The target was a GreA/GreB family elongation factor from Xanthomonadaceae.

Target sequence: MDKNALRNALLALETQELQAAQQAYADYSAAAKPAADLQDDAESHSLNVQDAELAQGLEAPLQSAEDAMATLQAIDFGPKTDVAPGALLQVGGQHFVVAVATRPFQVDGVQVMGISTESPLYQSAQGKRVGETAAFGGKHHRIDHIE

Starting binder sequence: SARARLAAKIRVLFQAYELEKREASKKASNSADFDEESRKEFERELEKLARKFLRRIERAERKAAEEQ

Backbone model:
Amino acid sequence: MDKNALRNALLALETQELQAAQQAYADYSAAAKPAADLQDDAESHSLNVQDAELAQGLEAPLQSAEDAMATLQAIDFGPKTDVAPGALLQVGGQHFVVAVATRPFQVDGVQVMGISTESPLYQSAQGKRVGETAAFGGKHHRIDHIE
Amino acid sequence: SARARLAAKIRVLFQAYELEKREASKKASNSADFDEESRKEFERELEKLARKFLRRIERAERKAAEEQ
Repeated sequence: MDKNALRNALLALETQELQAAQQAYADYSAAAKPAADLQDDAESHSLNVQDAELAQGLEAPLQSAEDAMATLQAIDFGPKTDVAPGALLQVGGQHFVVAVATRPFQVDGVQVMGISTESPLYQSAQGKRVGETAAFGGKHHRIDHIE
Repeated sequence: SARARLAAKIRVLFQAYELEKREASKKASNSADFDEESRKEFERELEKLARKFLRRIERAERKAAEEQ
């Protein structure tokens, strides 16, 4: 697999997540704000207060996306022989990239899933090489490939 | 108008719901569990998010009706 294509796909995916979170928060702010020619009256304040839970629910995805972008930019995606950040590995017939947690995505016709260093799979596999085993799904699987 | 405010609120609620679903998907991927039990757990989480969304829609509609 082209590791540059892998890195670019990850960055594009997380950029889309960041943009979606930013847009949702902007739309929330616009909808919750009083009309431009009105000061904070009781009716406008009631609408803003009643949306506080919603605002909090929008801030978490925004922070998560910002953190993911920072993590991706710090990772060396150069070739790996051991399971480490930036490695692409094959375990149990599935490809994983050690970076950030992601939705499944496609690179060069291959389905890849992003996992963080906090994932159970990475905690089991870190530092290991092809032919060693890693635990996931309650079973041990051989690491079939690392790049 | 009250109708316009309701429409804007519903759009924001839908965007929040979509973001919550994406976060649930990321957590499912990060667990690296792909058995039937994990798939059912993910589906249950999606159902909880949908119910939360529908309750928020109903509340917004009720408040809009009270403004008339």

All structures and binding effects described here were computed, and none were measured.

The first variant carried V12→F, in the binder's first helix, where valine rested against the target's D27, Y28 and L54. The mutation was expected to weaken binding. Phenylalanine kept Y28 and L54 and reached A24 and A55, but lost D27, against which the binder's Q15 also stopped nestling. The ring was probably too bulky to fit without disturbing its neighbors.

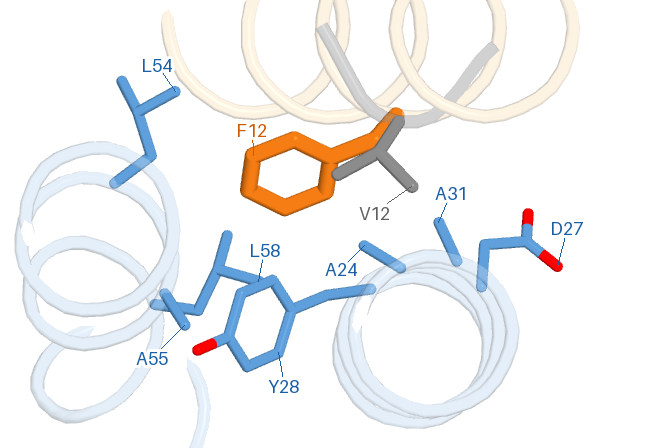
V12→F near target D27, Y28 and L54, with the old side chain gray, the new one orange and target residues blue. In every panel, a dashed line is a polar contact in that particular model; the text follows the consensus of the predictions, so the two can differ.

S29→R replaced a serine near the end of the first helix that hydrogen-bonded to the backbone of target T102 and touched M113. In summary, it was a predicted setback. Arginine lay against P104 and M113, but the hydrogen bond was gone, and the binder's L19 lost target A20 and A21. A long side chain seemed poorly suited to so close an approach to the backbone.

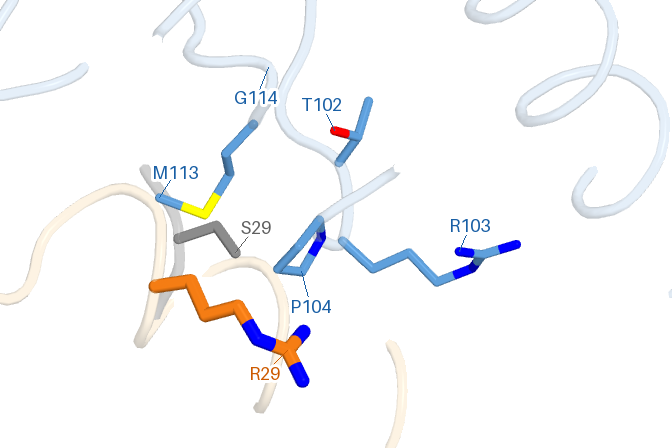
S29→R beside target T102, P104 and M113.

Next came L19→E/E23→R/A32→I/D33→E. In the first helix, L19 covered target A20, A21 and P61, while E23 grazed P61 and S64. In the loop, A32 sat against target F96, L121 and F136, and D33 hydrogen-bonded to the G137 backbone. Modelled binding was greatly diminished, and the variant could not be placed reliably on the target. Putting a charge on L19's nonpolar patch was one plausible cause, though any of the four might have contributed.

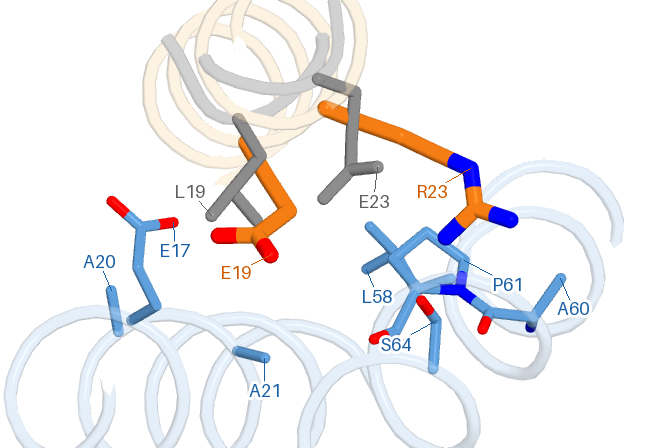
L19→E and E23→R near target A20, A21, P61 and S64.

R56→Q altered a residue of the second helix that only brushed target E53 and L54. Predicted affinity stayed about the same, and the parent was kept. Glutamine made similarly faint contact with Q50, suggesting that the arginine had contributed little.

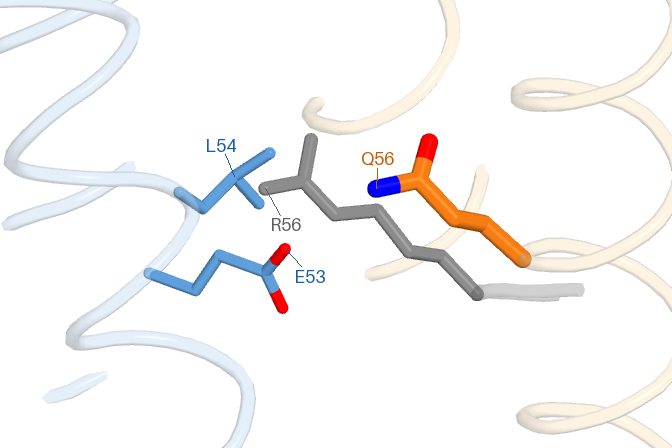
R56→Q near target E53 and L54.

R11→H changed a first-helix arginine that formed a salt bridge with target D27. The computed verdict was a roughly equivalent binder, so the parent stayed. Histidine lay against D27 and hydrogen-bonded to it, which may have made up for the lost charge pair.

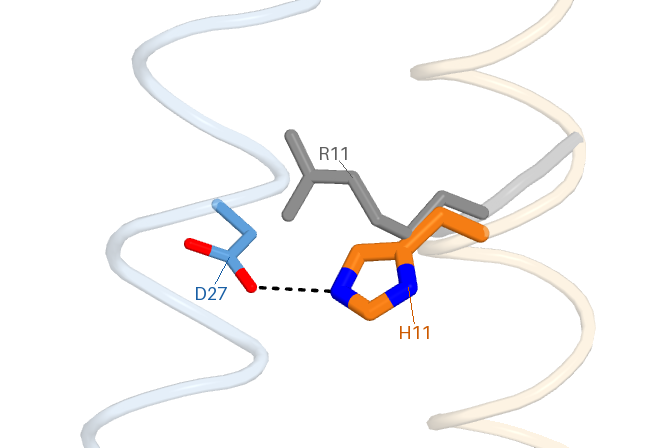
R11→H beside target D27.

A16→L enlarged a first-helix alanine that scarcely reached target L54 and L58. It was expected to improve binding, and the variant became the parent. Leucine settled against L54, G57 and L58. Because glycine has no side chain, G57 leaves room on the target's helix, and leucine probably filled it while burying nonpolar surface on either side.

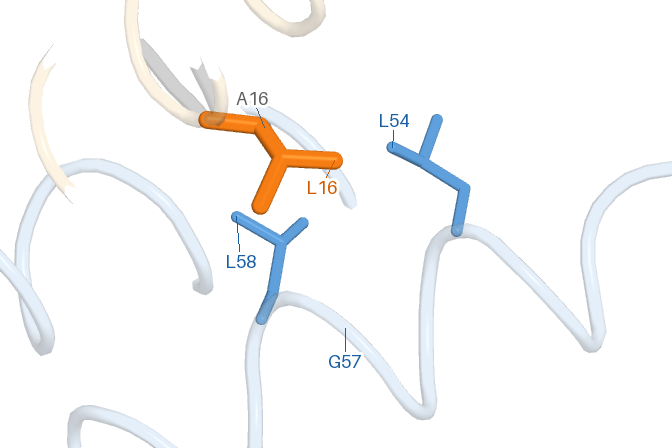
A16→L facing target L54, G57 and L58.

L16→F/N30→W/S31→I/R56→Y introduced four hydrophobic or aromatic side chains. L16 had occupied the patch around target G57, and N30 had touched A101 and S119 and hydrogen-bonded to S116. S31 skimmed target P120, and R56 had no stable partner. The prediction amounted to a large setback, with no dependable bound structure. Tryptophan could hardly have reproduced asparagine's compact hydrogen bonding, but its effect could not be separated from the others.

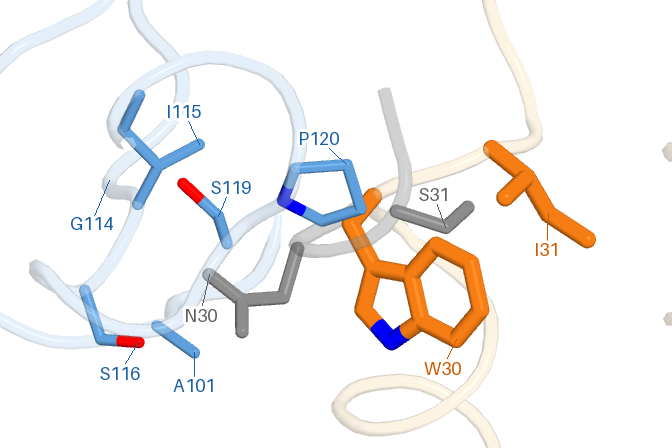
N30→W and S31→I, laid onto the parent's pose, near target A101, S116, S119 and P120.

In V12→I/S25→V/E43→R/I57→V, the binder's V12 had touched target D27, Y28 and L54, and S25 had just reached R103. The binder's E43 and I57, both in the second helix, had no lasting contacts. Modelled binding was enhanced, and all four mutations were carried forward. Isoleucine kept valine's three partners, V25 rested more fully on R103, and the other two positions still made no steady contact. Modest additions of nonpolar surface may have outweighed the loss of a salt bridge between binder K26 and target E14, although no mutation was tested alone.

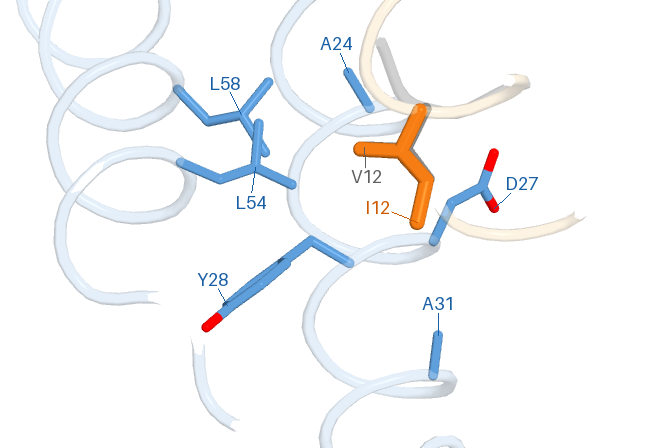
V12→I among target D27, Y28 and L54.

Q15→F replaced a first-helix glutamine that lay against target A24 and hydrogen-bonded to D27. Predicted affinity fell sharply, and no trustworthy binding arrangement emerged. Phenylalanine cannot donate that hydrogen bond, and its ring may also have crowded the target's helix.

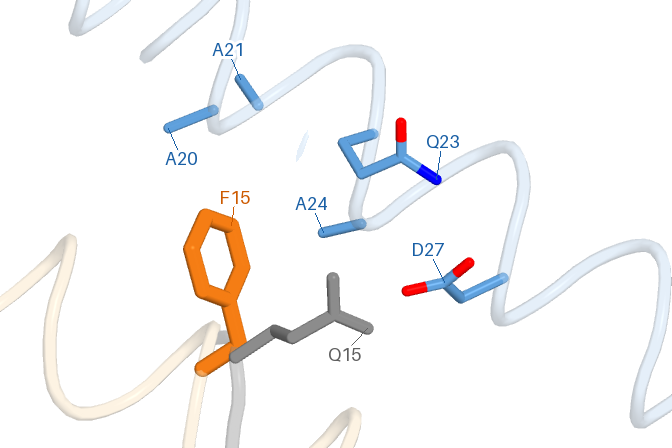
Q15→F near target A24 and D27.

A2→I/A28→L/D35→S changed two first-helix positions and one in the loop, none of which had steadily touched the target. The prediction was an improved binder, and it became the parent. I2 reached target E43, while L28 and S35 still had no stable partners. The binder's K26 also regained its salt bridge with target E14. Either the added contact or an indirect effect on the binder's shape could have helped.

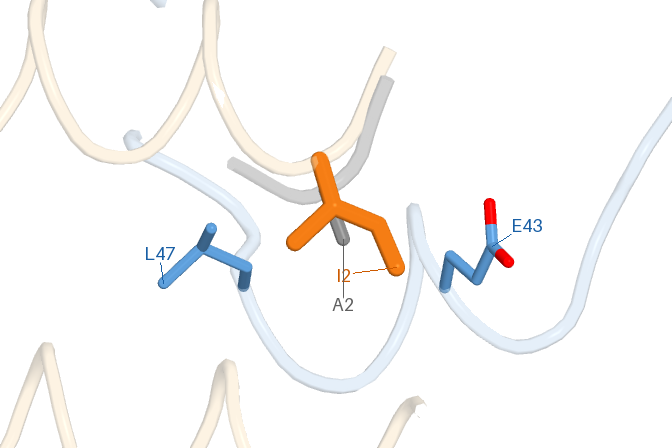
A2→I near target E43 and L47.

S29→I returned to the serine that bonded to the target's T102 backbone and touched M113. The mutation was expected to weaken binding. Like arginine before it, isoleucine met P104 and M113 but lost the hydrogen bond. Two very different replacements giving the same result suggested that serine's small size and hydroxyl were worth more than extra surface contact.

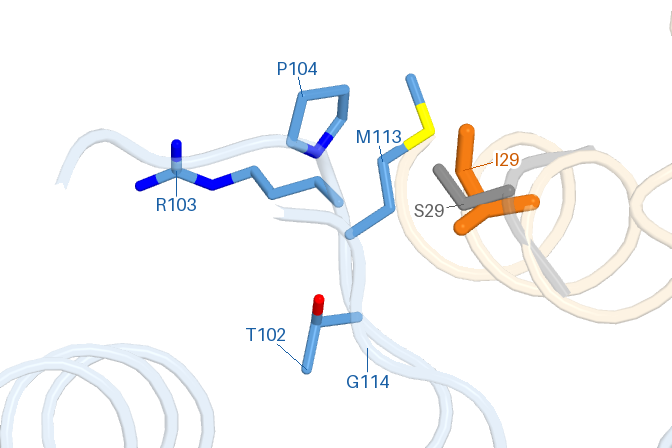
S29→I beside target T102, P104 and M113.

L6→F/R56→L/E67→I changed L6, which had no steady contact, R56, which grazed target E53, and E67, which touched target E43 from the end of the second helix. Overall, this was a predicted setback. I67 kept E43 and added L47, while F6 and L56 held no target residue. The contacts did not explain the decline.

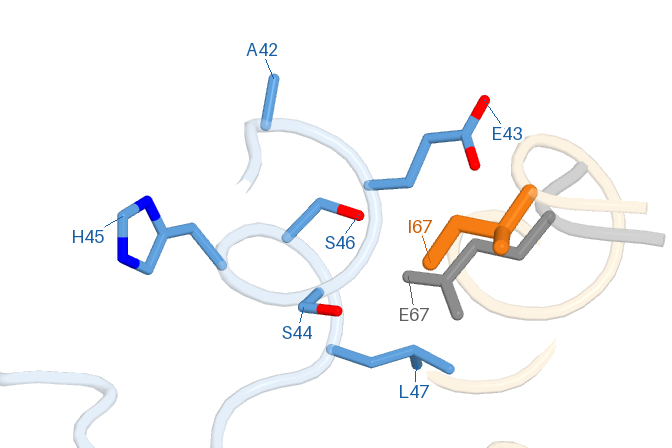
E67→I near target E43 and L47.

R11→H/I12→R/V25→I/E67→H altered the salt bridge to target D27, the isoleucine against D27, Y28 and L54, and the contacts with R103 and E43, respectively. Computed binding was diminished. H11 lost D27, I25 stayed on R103, and H67 touched A42, E43 and S46. R12 gained a salt bridge to D51 and a backbone hydrogen bond with Y28 but left L54, as did the binder's L13. Since R11→H alone had been neutral in an earlier parent, uncovering L54 was a reasonable suspect, though an unproven one.

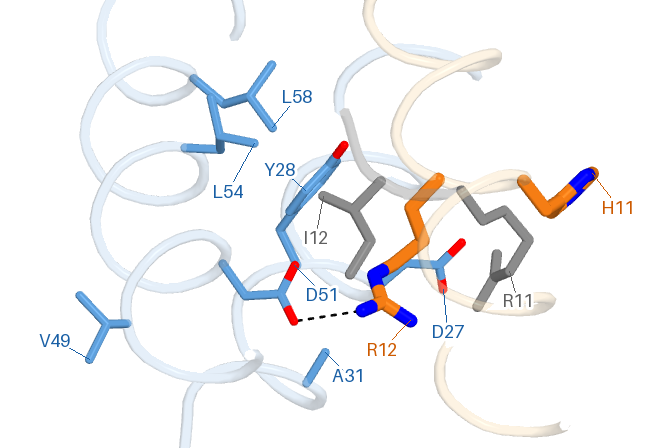
I12→R and R11→H near target D27, Y28, D51 and L54.

L16→W/L19→G/S31→A/A60→G changed both central leucines, L16 against target L54, G57 and L58, and L19 against A20, A21 and P61. S31 had brushed target P120 and F136, and A60 had no steady partner. Predicted affinity dropped steeply. W16 lost L58, G19 lost all of leucine's contacts, and the other two positions gained nothing. The nonpolar center was probably depleted, and two new glycines may also have destabilized the helices.

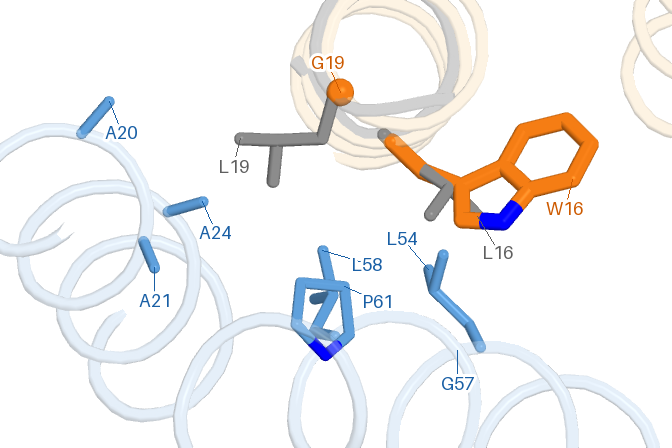
L16→W and L19→G facing target A20, A21, L54, G57, L58 and P61.

In Q15→K/L19→F/S31→N/A32→G, Q15 had engaged target A24 and D27, and L19 had covered A20, A21 and P61. S31 had skimmed target P120 and F136, and A32 had sat against F96, L121 and F136. The computed verdict was a severely impaired binder. K15 formed a salt bridge with D27, F19 added A24, and N31 remained peripheral, but G32 kept only a trace of contact with F136. Losing alanine's methyl group and loosening the loop may have outweighed the gains, although the larger residues at 15 and 19 could also have fitted badly.

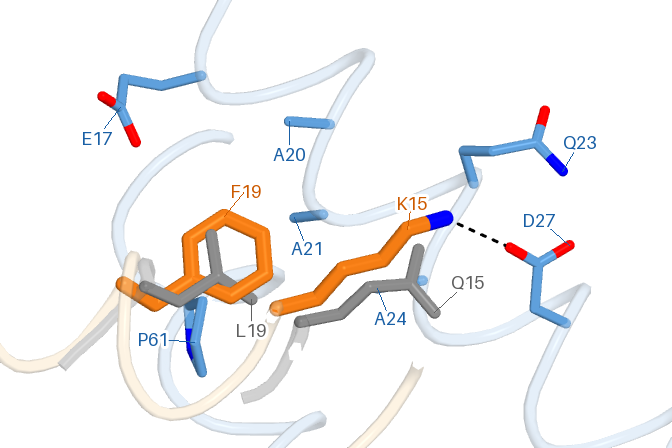
L19→F and Q15→K near target A20, A21, A24, D27 and P61.

R11→F/L16→I/K26→R/S29→H involved four interface residues of the first helix. R11 had paired with target D27, L16 had covered L54, G57 and L58, K26 had bridged E14 and E17, and S29 had bonded to the T102 backbone. The combination was expected to weaken binding greatly. I16 kept leucine's partners, but F11 merely touched D27, R26 lost E14, and H29 traded T102 for P104. Losing three polar interactions together was the likely cost, consistent with the earlier mutations of S29.

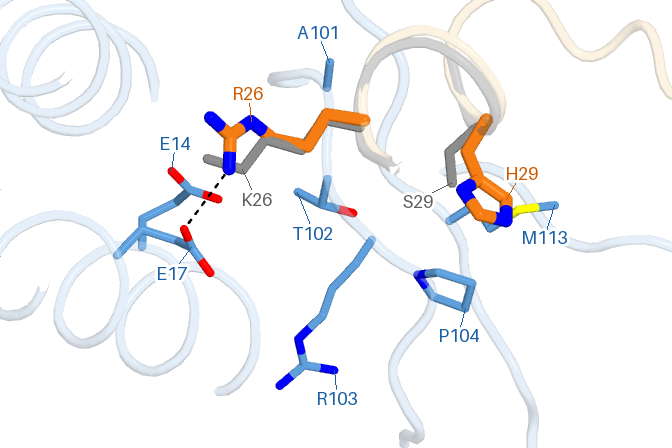
K26→R and S29→H near target E14, E17, T102, P104 and M113.

R5→E/R44→E/R59→K/E67→L changed R5, which paired with target D41 and hydrogen-bonded to S44, and R59, which paired with E53. R44 had no stable contact, and E67 touched target E43. On balance the predicted change was neutral, and the parent was retained. E5 hydrogen-bonded to S46 and the L47 backbone, and L67 lay along target S44 to L47. E44 and K59 had no steady partners, and the binder's K9 lost its salt bridge with target D51. The new contacts apparently offset three lost salt bridges.

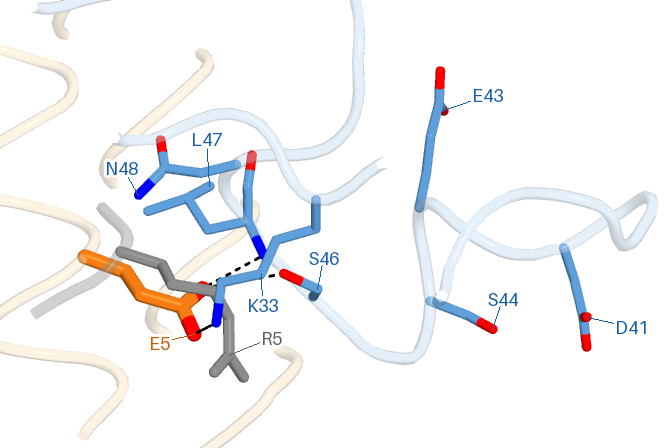
R5→E near target D41, S44, S46, L47 and N48.

R56→Y/R59→M/E67→Q changed three second-helix residues, of which R56 grazed target E53, R59 formed a salt bridge with it, and E67 touched E43. Modelled binding was greatly diminished. Y56 made a backbone hydrogen bond with Q50, M59 only brushed Q50, and Q67 stayed on E43. Losing E53 may have mattered, but that bridge had also vanished in the preceding, neutral variant, so the contacts left the size of the drop unexplained.

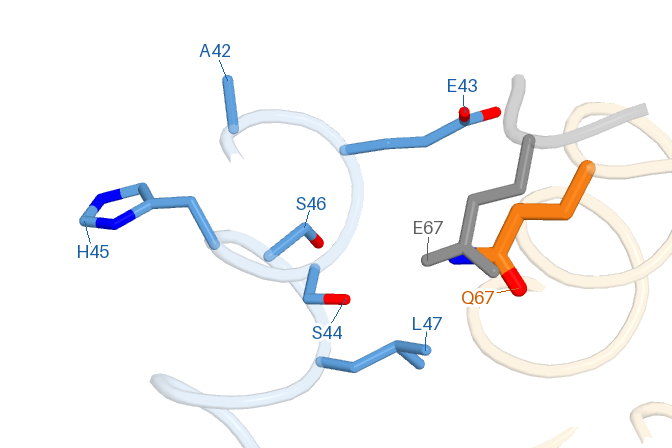
E67→Q near target E43 and S46.

The best design was therefore the parent carrying A2→I/V12→I/A16→L/S25→V/A28→L/D35→S/E43→R/I57→V. It was predicted to bind far better than the starting design, with a confidently modelled interface.

Final binder sequence: SIRARLAAKIRILFQLYELEKREAVKKLSNSADFSEESRKEFRRELEKLARKFLRRVERAERKAAEEQ

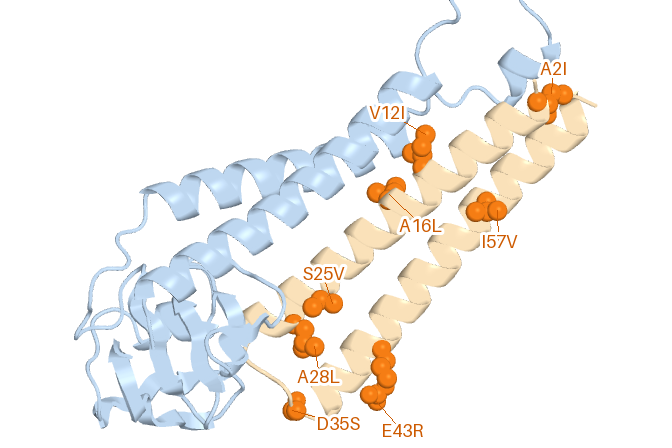
The final complex, with the target pale blue, the binder pale orange and side chains that differ from the start as orange spheres.

For this target, the predictions favored a first helix with medium-sized aliphatic side chains at its center: I12 against target Y28 and L54, L16 over G57 and L58, and L19 on A20, A21 and P61. Leucine at 16 was the only gain traced to one mutation. Around this center, they favored polar partners for the target's acids: Q15 and either arginine or histidine at 11 for D27, and K26 for E14 and E17. A small hydrogen-bonding serine suited position 29, beside the target's T102 backbone.

With evidence only from combined mutations, the predictions also favored I2 near target E43, V25 on R103, and N30 by S116. The best design kept A32 and F34 on the hydrophobic patch around target F96, though F34 was never varied. The choices to avoid were phenylalanine at 12 or 15 and larger side chains at 29, and, less certainly, aromatics at 16 and charge or glycine at the nonpolar contacts. Added contacts or salt bridges rarely improved predicted binding when they displaced ones that already fitted.